# Reading a minibinder's interface with the copper chaperone PCu(A)C

The starting design was an 86-residue helical minibinder that laid its second helix across the strands of the bacterial copper chaperone PCu(A)C, with its first and third helices adding contacts.

Target sequence: MKLLTSLFLSSTLLISTLANAATFTIEDAHVRATPPHSQNSAAFMKIHNNSDMSRKLVSASSDIAERVELHNHIMSEGMMKMRQVDEINIDANASVELRPGSFHVMFIGLNAPLVAGEMVKLKLYFNNGDEVIIDAPIKKINMKKKHNH

Starting binder: SSEVQRIEAKLAKASPMYIPFVSLVYMFVYAYEQAEKLDGEERKEAIKSTKKDAEEQLEALRKDEDIDPEHIKIFKALIKKLFAND

Here is the predicted structure of the unmutated complex.
């Protein structure tokens, strides 16, 4: 009886300490690989807001580029257009996907080629003052499986 | 230009599954638009650099066996239309 009570208390404390989640969870972060002299690239990821308050991604930084901007694709006159945005809203307890054709991080003026299999350090700035540092693998973006024939 | 917009519309109508390729195309359209806003020698240098970057990307696409040949044709047409005025 005492041993079972002790094991239960230990399990409860362990669960409590593991339940301290960060305000933001970043998933599937990656950066588009580039040919040797490319000047621009992009980062994609899923951002989850673990808080009960709406949050905003307001900027990003990285040493791989001269400028880092937040962008979106918008439909204008029946065409997609890429435009810089000041922020990306993330509702309370919800996620936003930064993906091709949608919101994304844009790297402008790359300092070196982005080689698949290497890593990029990226810092994200949120409107609550939080800063999140991620290491994002560089990947070739899957441009669809080709139909043979 | 209107020709670039027509190419983008053709891509968007073809399939949502081509979105990663459309995003790549649009990155070069954006780079060209930013270069075109500059003046004088700086504009000429930025357009030349953007053209070189696009041509290197085209060659990378041609070397990748997994890339749809139709996308390579569309990207080549994009380069031709964006940089037609030198």

Helix 1 rested against target M79, helix 2 stretched from target M143 and P100 to H71 and R83, and helix 3 met the target loop from P35 to Q39. All the structures and binding outcomes here came from computation, and none was measured. Each design mutated the running best binder, which at first was this one.

## Design 1: positions 53 and 65

We began with D to R at position 53 and E to R at position 65. D53, on helix 3, had hydrogen-bonded to target S38 and the Q39 backbone, while E65 had no lasting contact.

The design ranked far lower, and the binder could not be placed reliably. A long, positive arginine probably could not replace aspartate's short-range bonds, although the mutations were not tested separately.

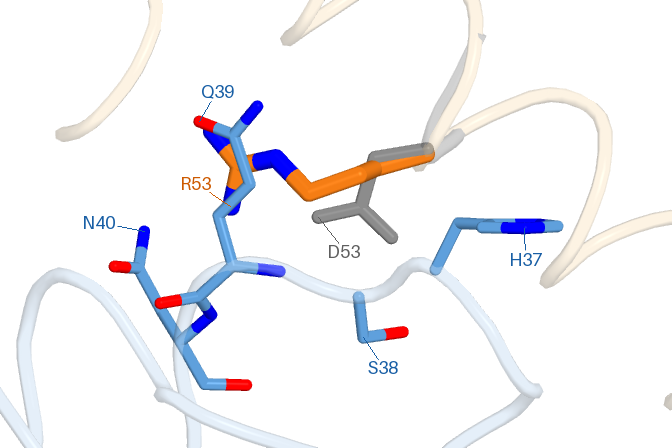
D to R at position 53, laid onto the earlier pose, with the old side chain gray, the new one orange, and target H37, S38, Q39 and N40 blue. In every panel, a dashed line is a polar contact in that particular model; only those that persist from model to model count as bonds in the text.

## Design 2: position 23

Next came S to L at position 23, where the helix 2 serine had hydrogen-bonded to target R32 and touched P100.

Predicted affinity was far lower, with no dependable pose to inspect. Leucine lacks the hydroxyl for that bond, and its bulk may also have crowded the site.

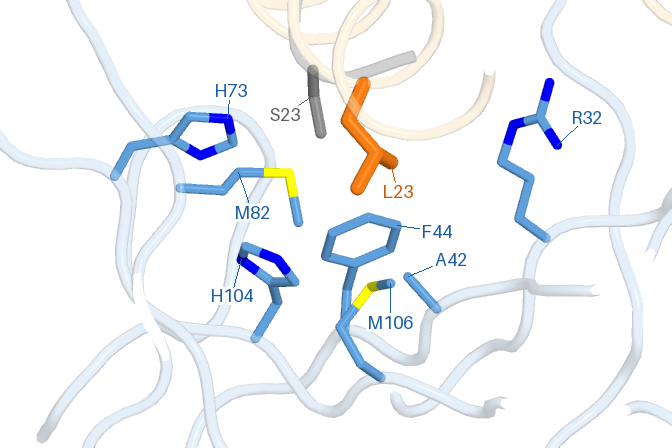
S to L at position 23, near target R32, F44 and M106.

## Design 3: positions 20 and 68

This design combined P to I at position 20 with D to A at position 68. P20 had leaned on target I141, and D68, in a loop, had no regular partner.

It ranked far lower. Its placement was uncertain, so contacts could not explain the drop or single out either mutation.

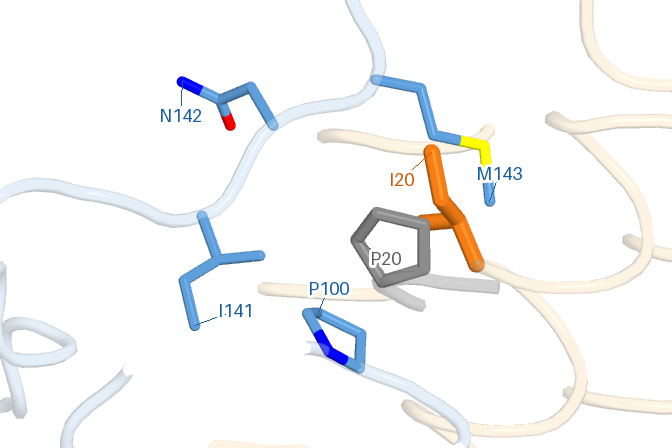
P to I at position 20, beside target P100, I141 and M143.

## Design 4: positions 19 and 30

Helix 2 took I to A at position 19 and Y to W at position 30. I19 had touched target P100, while Y30 lay against target H71 and M82 and hydrogen-bonded to E69.

Predicted affinity was far higher, and both mutations entered the running best. A19 still reached P100. W30 gave up the hydrogen bond but covered target M106 and I108 as well as H71 and M82. The broader ring plausibly suited this largely hydrophobic patch, though the alanine may have contributed.

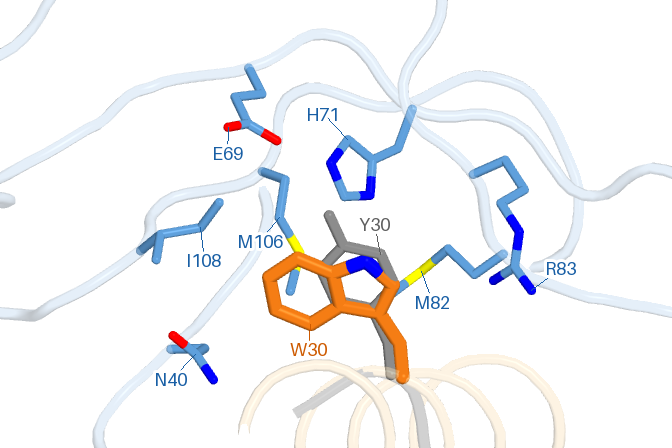
Y to W at position 30, among target E69, H71, M82, M106 and I108.

## Design 5: position 8

On helix 1, the mutation was E to L at position 8, where glutamate had rested on target M79.

The design ranked far higher and became the running best. L8 only grazed target M80, but binder Q5 gained hydrogen bonds to the M80 backbone, and binder R6 settled on M79. Removing a charge beside these methionines may have let the helix seat better.

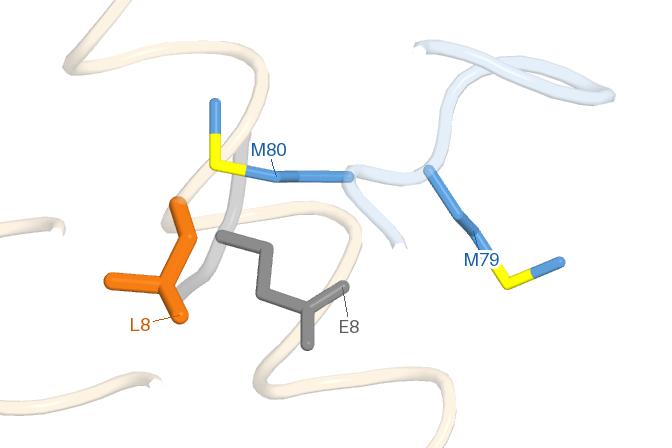
E to L at position 8, next to target M79 and M80.

## Design 6: positions 30 and 52

Here W to I at position 30 accompanied K to G at position 52. W30 had covered target H71, M82, M106 and I108, whereas K52 had no persistent contact.

Predicted affinity came out far lower. I30 reached only M82, suggesting that a smaller hydrophobic side chain could not span the patch. Glycine may also have destabilized helix 3.

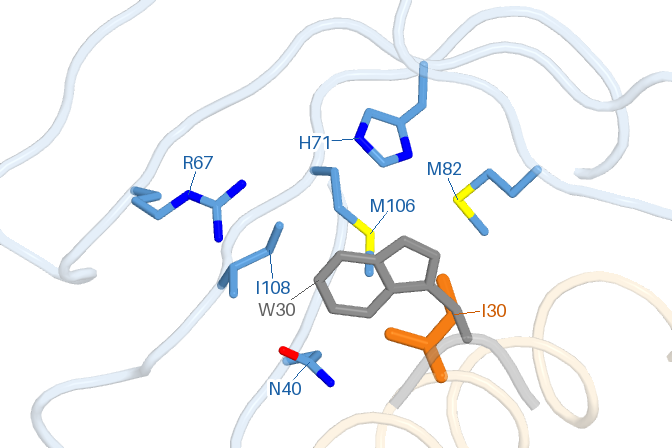
W to I at position 30, facing target H71, M82, M106 and I108.

## Design 7: position 8

With L to W at position 8, a large ring replaced the leucine that had brushed target M80.

This one ranked lower. W8 scarcely met target M79, binder Q5 lost its backbone-to-backbone bond with M80, and binder R6 left M79. The ring probably disturbed the seating of helix 1.

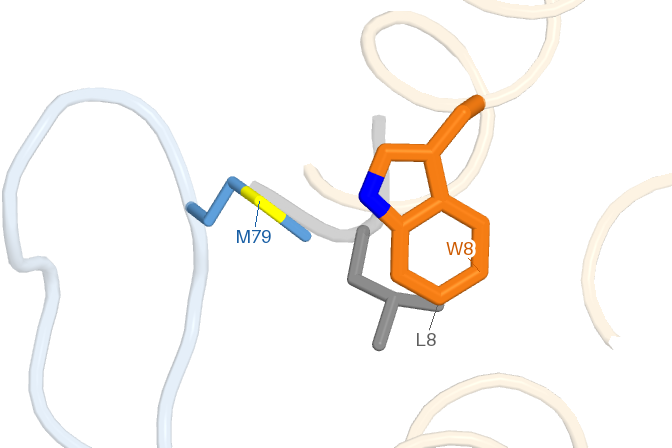
L to W at position 8, near target M79, with the old binder laid onto the new pose.

## Design 8: positions 9 and 24

The mutations were A to S at position 9 and L to A at position 24. A9 had nestled among target M75, M79 and M80, and L24 against target R32 and I141.

Predicted affinity was lower. S9 hydrogen-bonded to the M80 backbone, but binder Q5 lost its bonds there, and A24 hardly reached its neighbors. Reduced hydrophobic packing at either site could have been responsible.

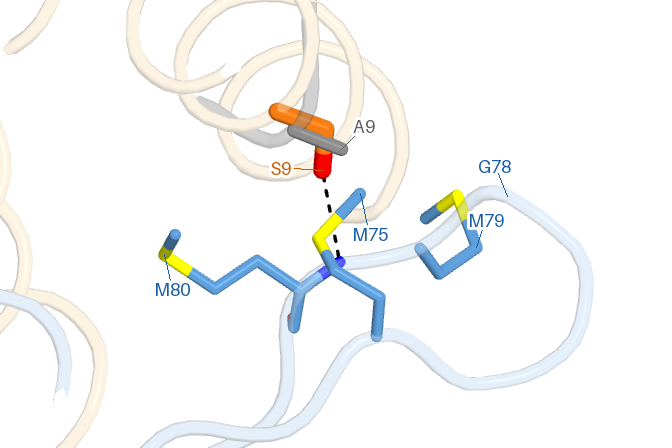
A to S at position 9, among target M75, M79 and M80.

## Design 9: position 67

In a binder loop, I to K at position 67 changed a residue that had packed against target M143.

The design ranked lower. K67 made a backbone hydrogen bond with target K144, but the pose shifted and helix 1 lost contacts with target M79 and M80. Isoleucine's hydrophobic contact may have helped hold the binder in register.

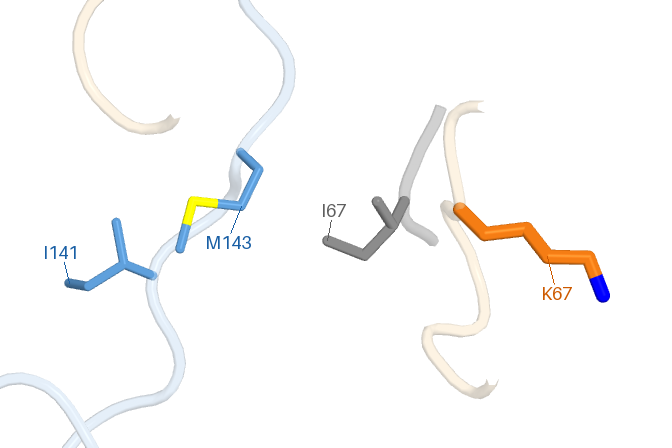
I to K at position 67, beside target I141 and M143.

## Design 10: position 13

Back on helix 1 came K to M at position 13, whose lysine had made no consistent target contact.

Predicted affinity was about the same, so the running best stayed. M13 did touch target M75, but that extra contact apparently added little.

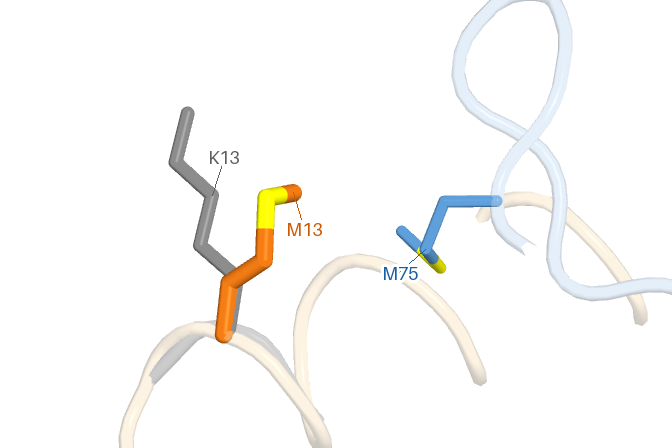
K to M at position 13, near target M75.

## Design 11: positions 9 and 56

This design paired A to I at position 9 with E to W at position 56. A9 had touched target M75, M79 and M80, while E56 lay against target P35 and hydrogen-bonded to H37.

It ranked lower. I9 lost M75, binder Q5 lost its bonds to M80, and W56 packed without hydrogen bonding. Crowding under helix 1 was one plausible cause, but neither mutation was isolated.

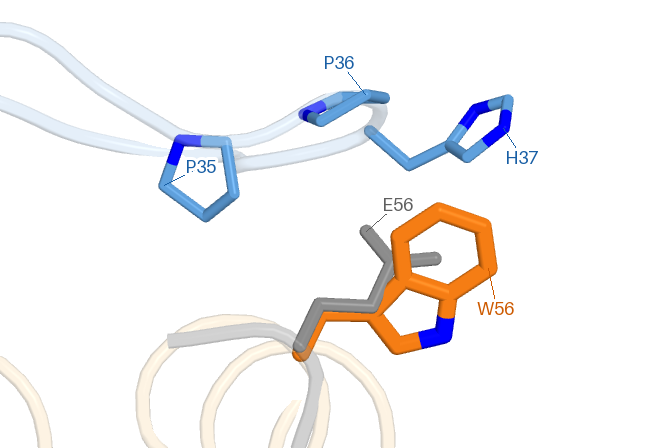
E to W at position 56, against target P35, P36 and H37.

## Design 12: positions 6 and 64

Then came R to N at position 6 and D to S at position 64. R6 had lain on target M79, and D64 had formed a salt bridge with target K140.

The pair gave lower predicted affinity. N6 only skimmed M79, the salt bridge vanished, and binder Q5 lost its bonds to target M80. Either shorter side chain may have lacked the necessary reach.

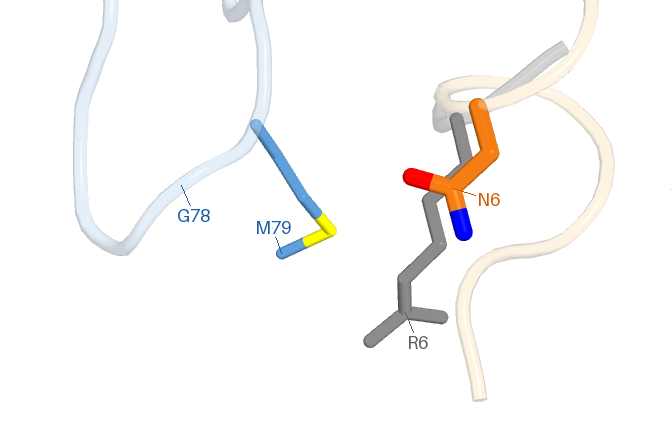
R to N at position 6, beside target G78 and M79.

## Design 13: position 56

The single mutation E to Y at position 56 replaced the glutamate that touched target P35 and hydrogen-bonded to H37.

The ranking was essentially unchanged, and glutamate was retained. Y56 packed against H37 without those bonds, while binder A60 picked up P35. The bonds therefore seemed replaceable, which hinted that position 9 mattered in design 11.

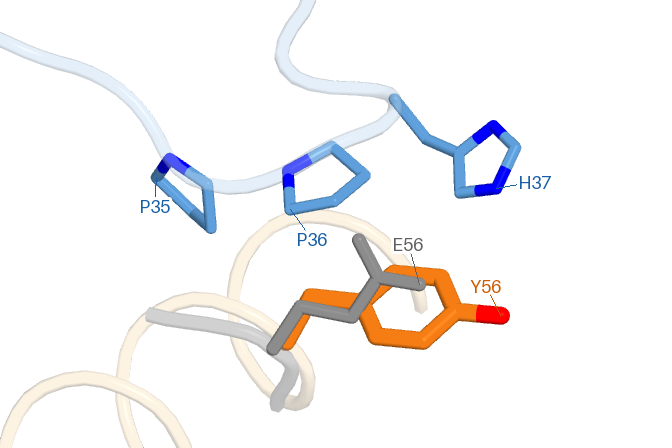
E to Y at position 56, alongside target P35, P36 and H37.

## Design 14: positions 20 and 21

Two neighbors changed together, P to W at position 20 and F to D at position 21. They had contacted target I141 and M143, respectively.

Predicted affinity held roughly level, and neither mutation was kept. W20 spread over target R32, F44, P100, I141 and M143, but D21 nearly lost M143, and binder S23 lost its bond to R32. Gains and losses may have canceled.

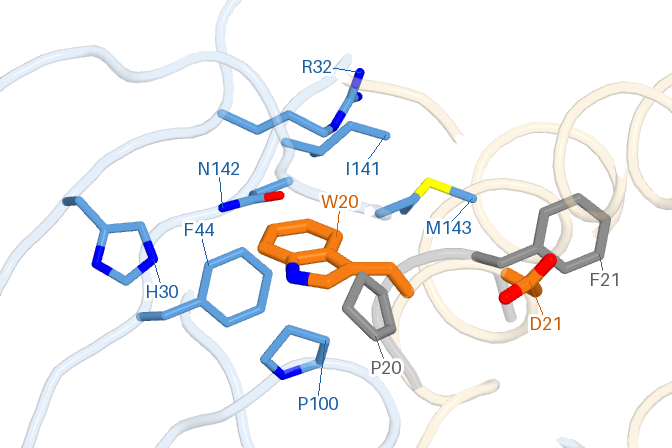
P to W at position 20 and F to D at position 21, near target R32, F44, P100, I141 and M143.

## Design 15: positions 17 and 57

This time M to Q at position 17 came with Q to L at position 57. M17 had lightly touched target K146, and Q57 had rested on target P35.

The design ranked far lower. Both contacts persisted, but binder D53 lost its hydrogen bonds to target S38 and Q39. The damage may thus have been indirect, through a loosened hold on that loop.

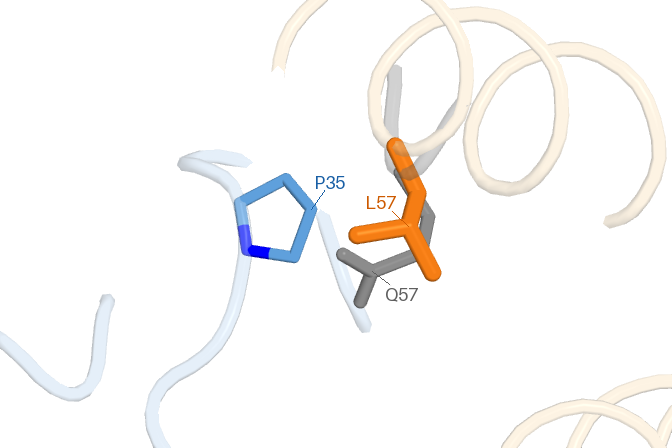
Q to L at position 57, next to target P35.

## Design 16: positions 21 and 26

Helix 2 received F to L at position 21 and Y to I at position 26. F21 had touched target M143. Y26 had packed against target H73, M80, K81 and M82, with hydrogen bonds to the M80 and M82 backbone.

Predicted affinity was higher, making this the running best. Both new residues kept their packing partners, though I26 made no hydrogen bonds. Binder M27 regained target M106, and binder E33 its salt bridge with target R83. The smaller side chains may together have let the helix settle better.

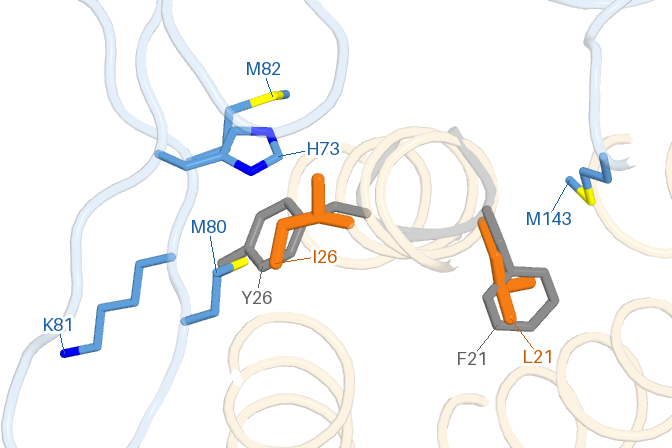
Y to I at position 26 and F to L at position 21, with target H73, M80, K81, M82 and M143.

## Design 17: positions 33 and 68

The mutations here were E to L at position 33 and D to L at position 68. E33 had paired with target R83, while D68 shared a backbone hydrogen bond with target M143 and touched K145.

This design ranked lower. L33 just brushed target M82, L68 lay against target K144 and K145, and binder D64 lost its salt bridge to target K140. Acidic side chains probably suited these positively charged surroundings better, at one position or both.

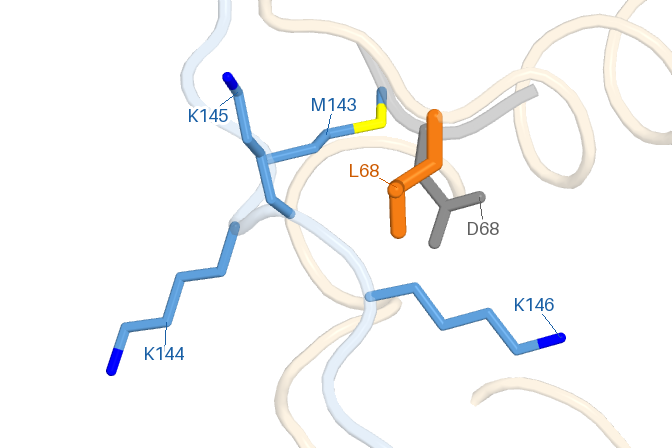
D to L at position 68, beside target M143, K144 and K145.

## What the predictions favored

The best overall was design 16, which ranked far higher than the start and carried L8, A19, L21, I26 and W30.

Final binder: SSEVQRILAKLAKASPMYAPLVSLVIMFVWAYEQAEKLDGEERKEAIKSTKKDAEEQLEALRKDEDIDPEHIKIFKALIKKLFAND

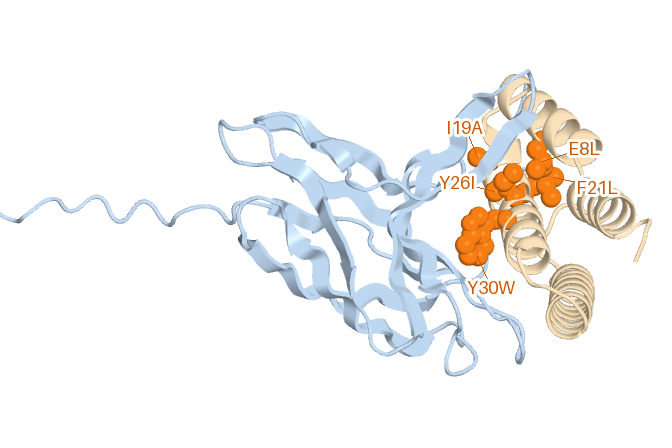
The final complex, with the target pale blue, the binder pale orange, and side chains that differ from the start as orange spheres.

Along binder helix 2, the predictions favored a broad aromatic at position 30 over target H71, M82, M106 and I108, and a small polar serine at 23 facing target R32. Alanine at 19 and aliphatic residues at 21 and 26 also fitted, although each arrived in a pair.

On helix 1, they favored leucine over glutamate or tryptophan at 8, alongside a long R6 and a small A9. Several lower-ranked designs lost the backbone bond between binder Q5 and target M80. Elsewhere, the preferred binder kept D53 bonded to target S38 and Q39, polar Q57 nearby, hydrophobic I67 on target M143, and acidic E33, D64 and D68 near target R83, K140 and K145.

The changes to avoid, with less certainty where mutations were paired, were bulk at binder positions 9 or 23, shrinking 24 or 30, and positive charge at 53 or 67. Extra contacts alone did not ensure higher predicted affinity.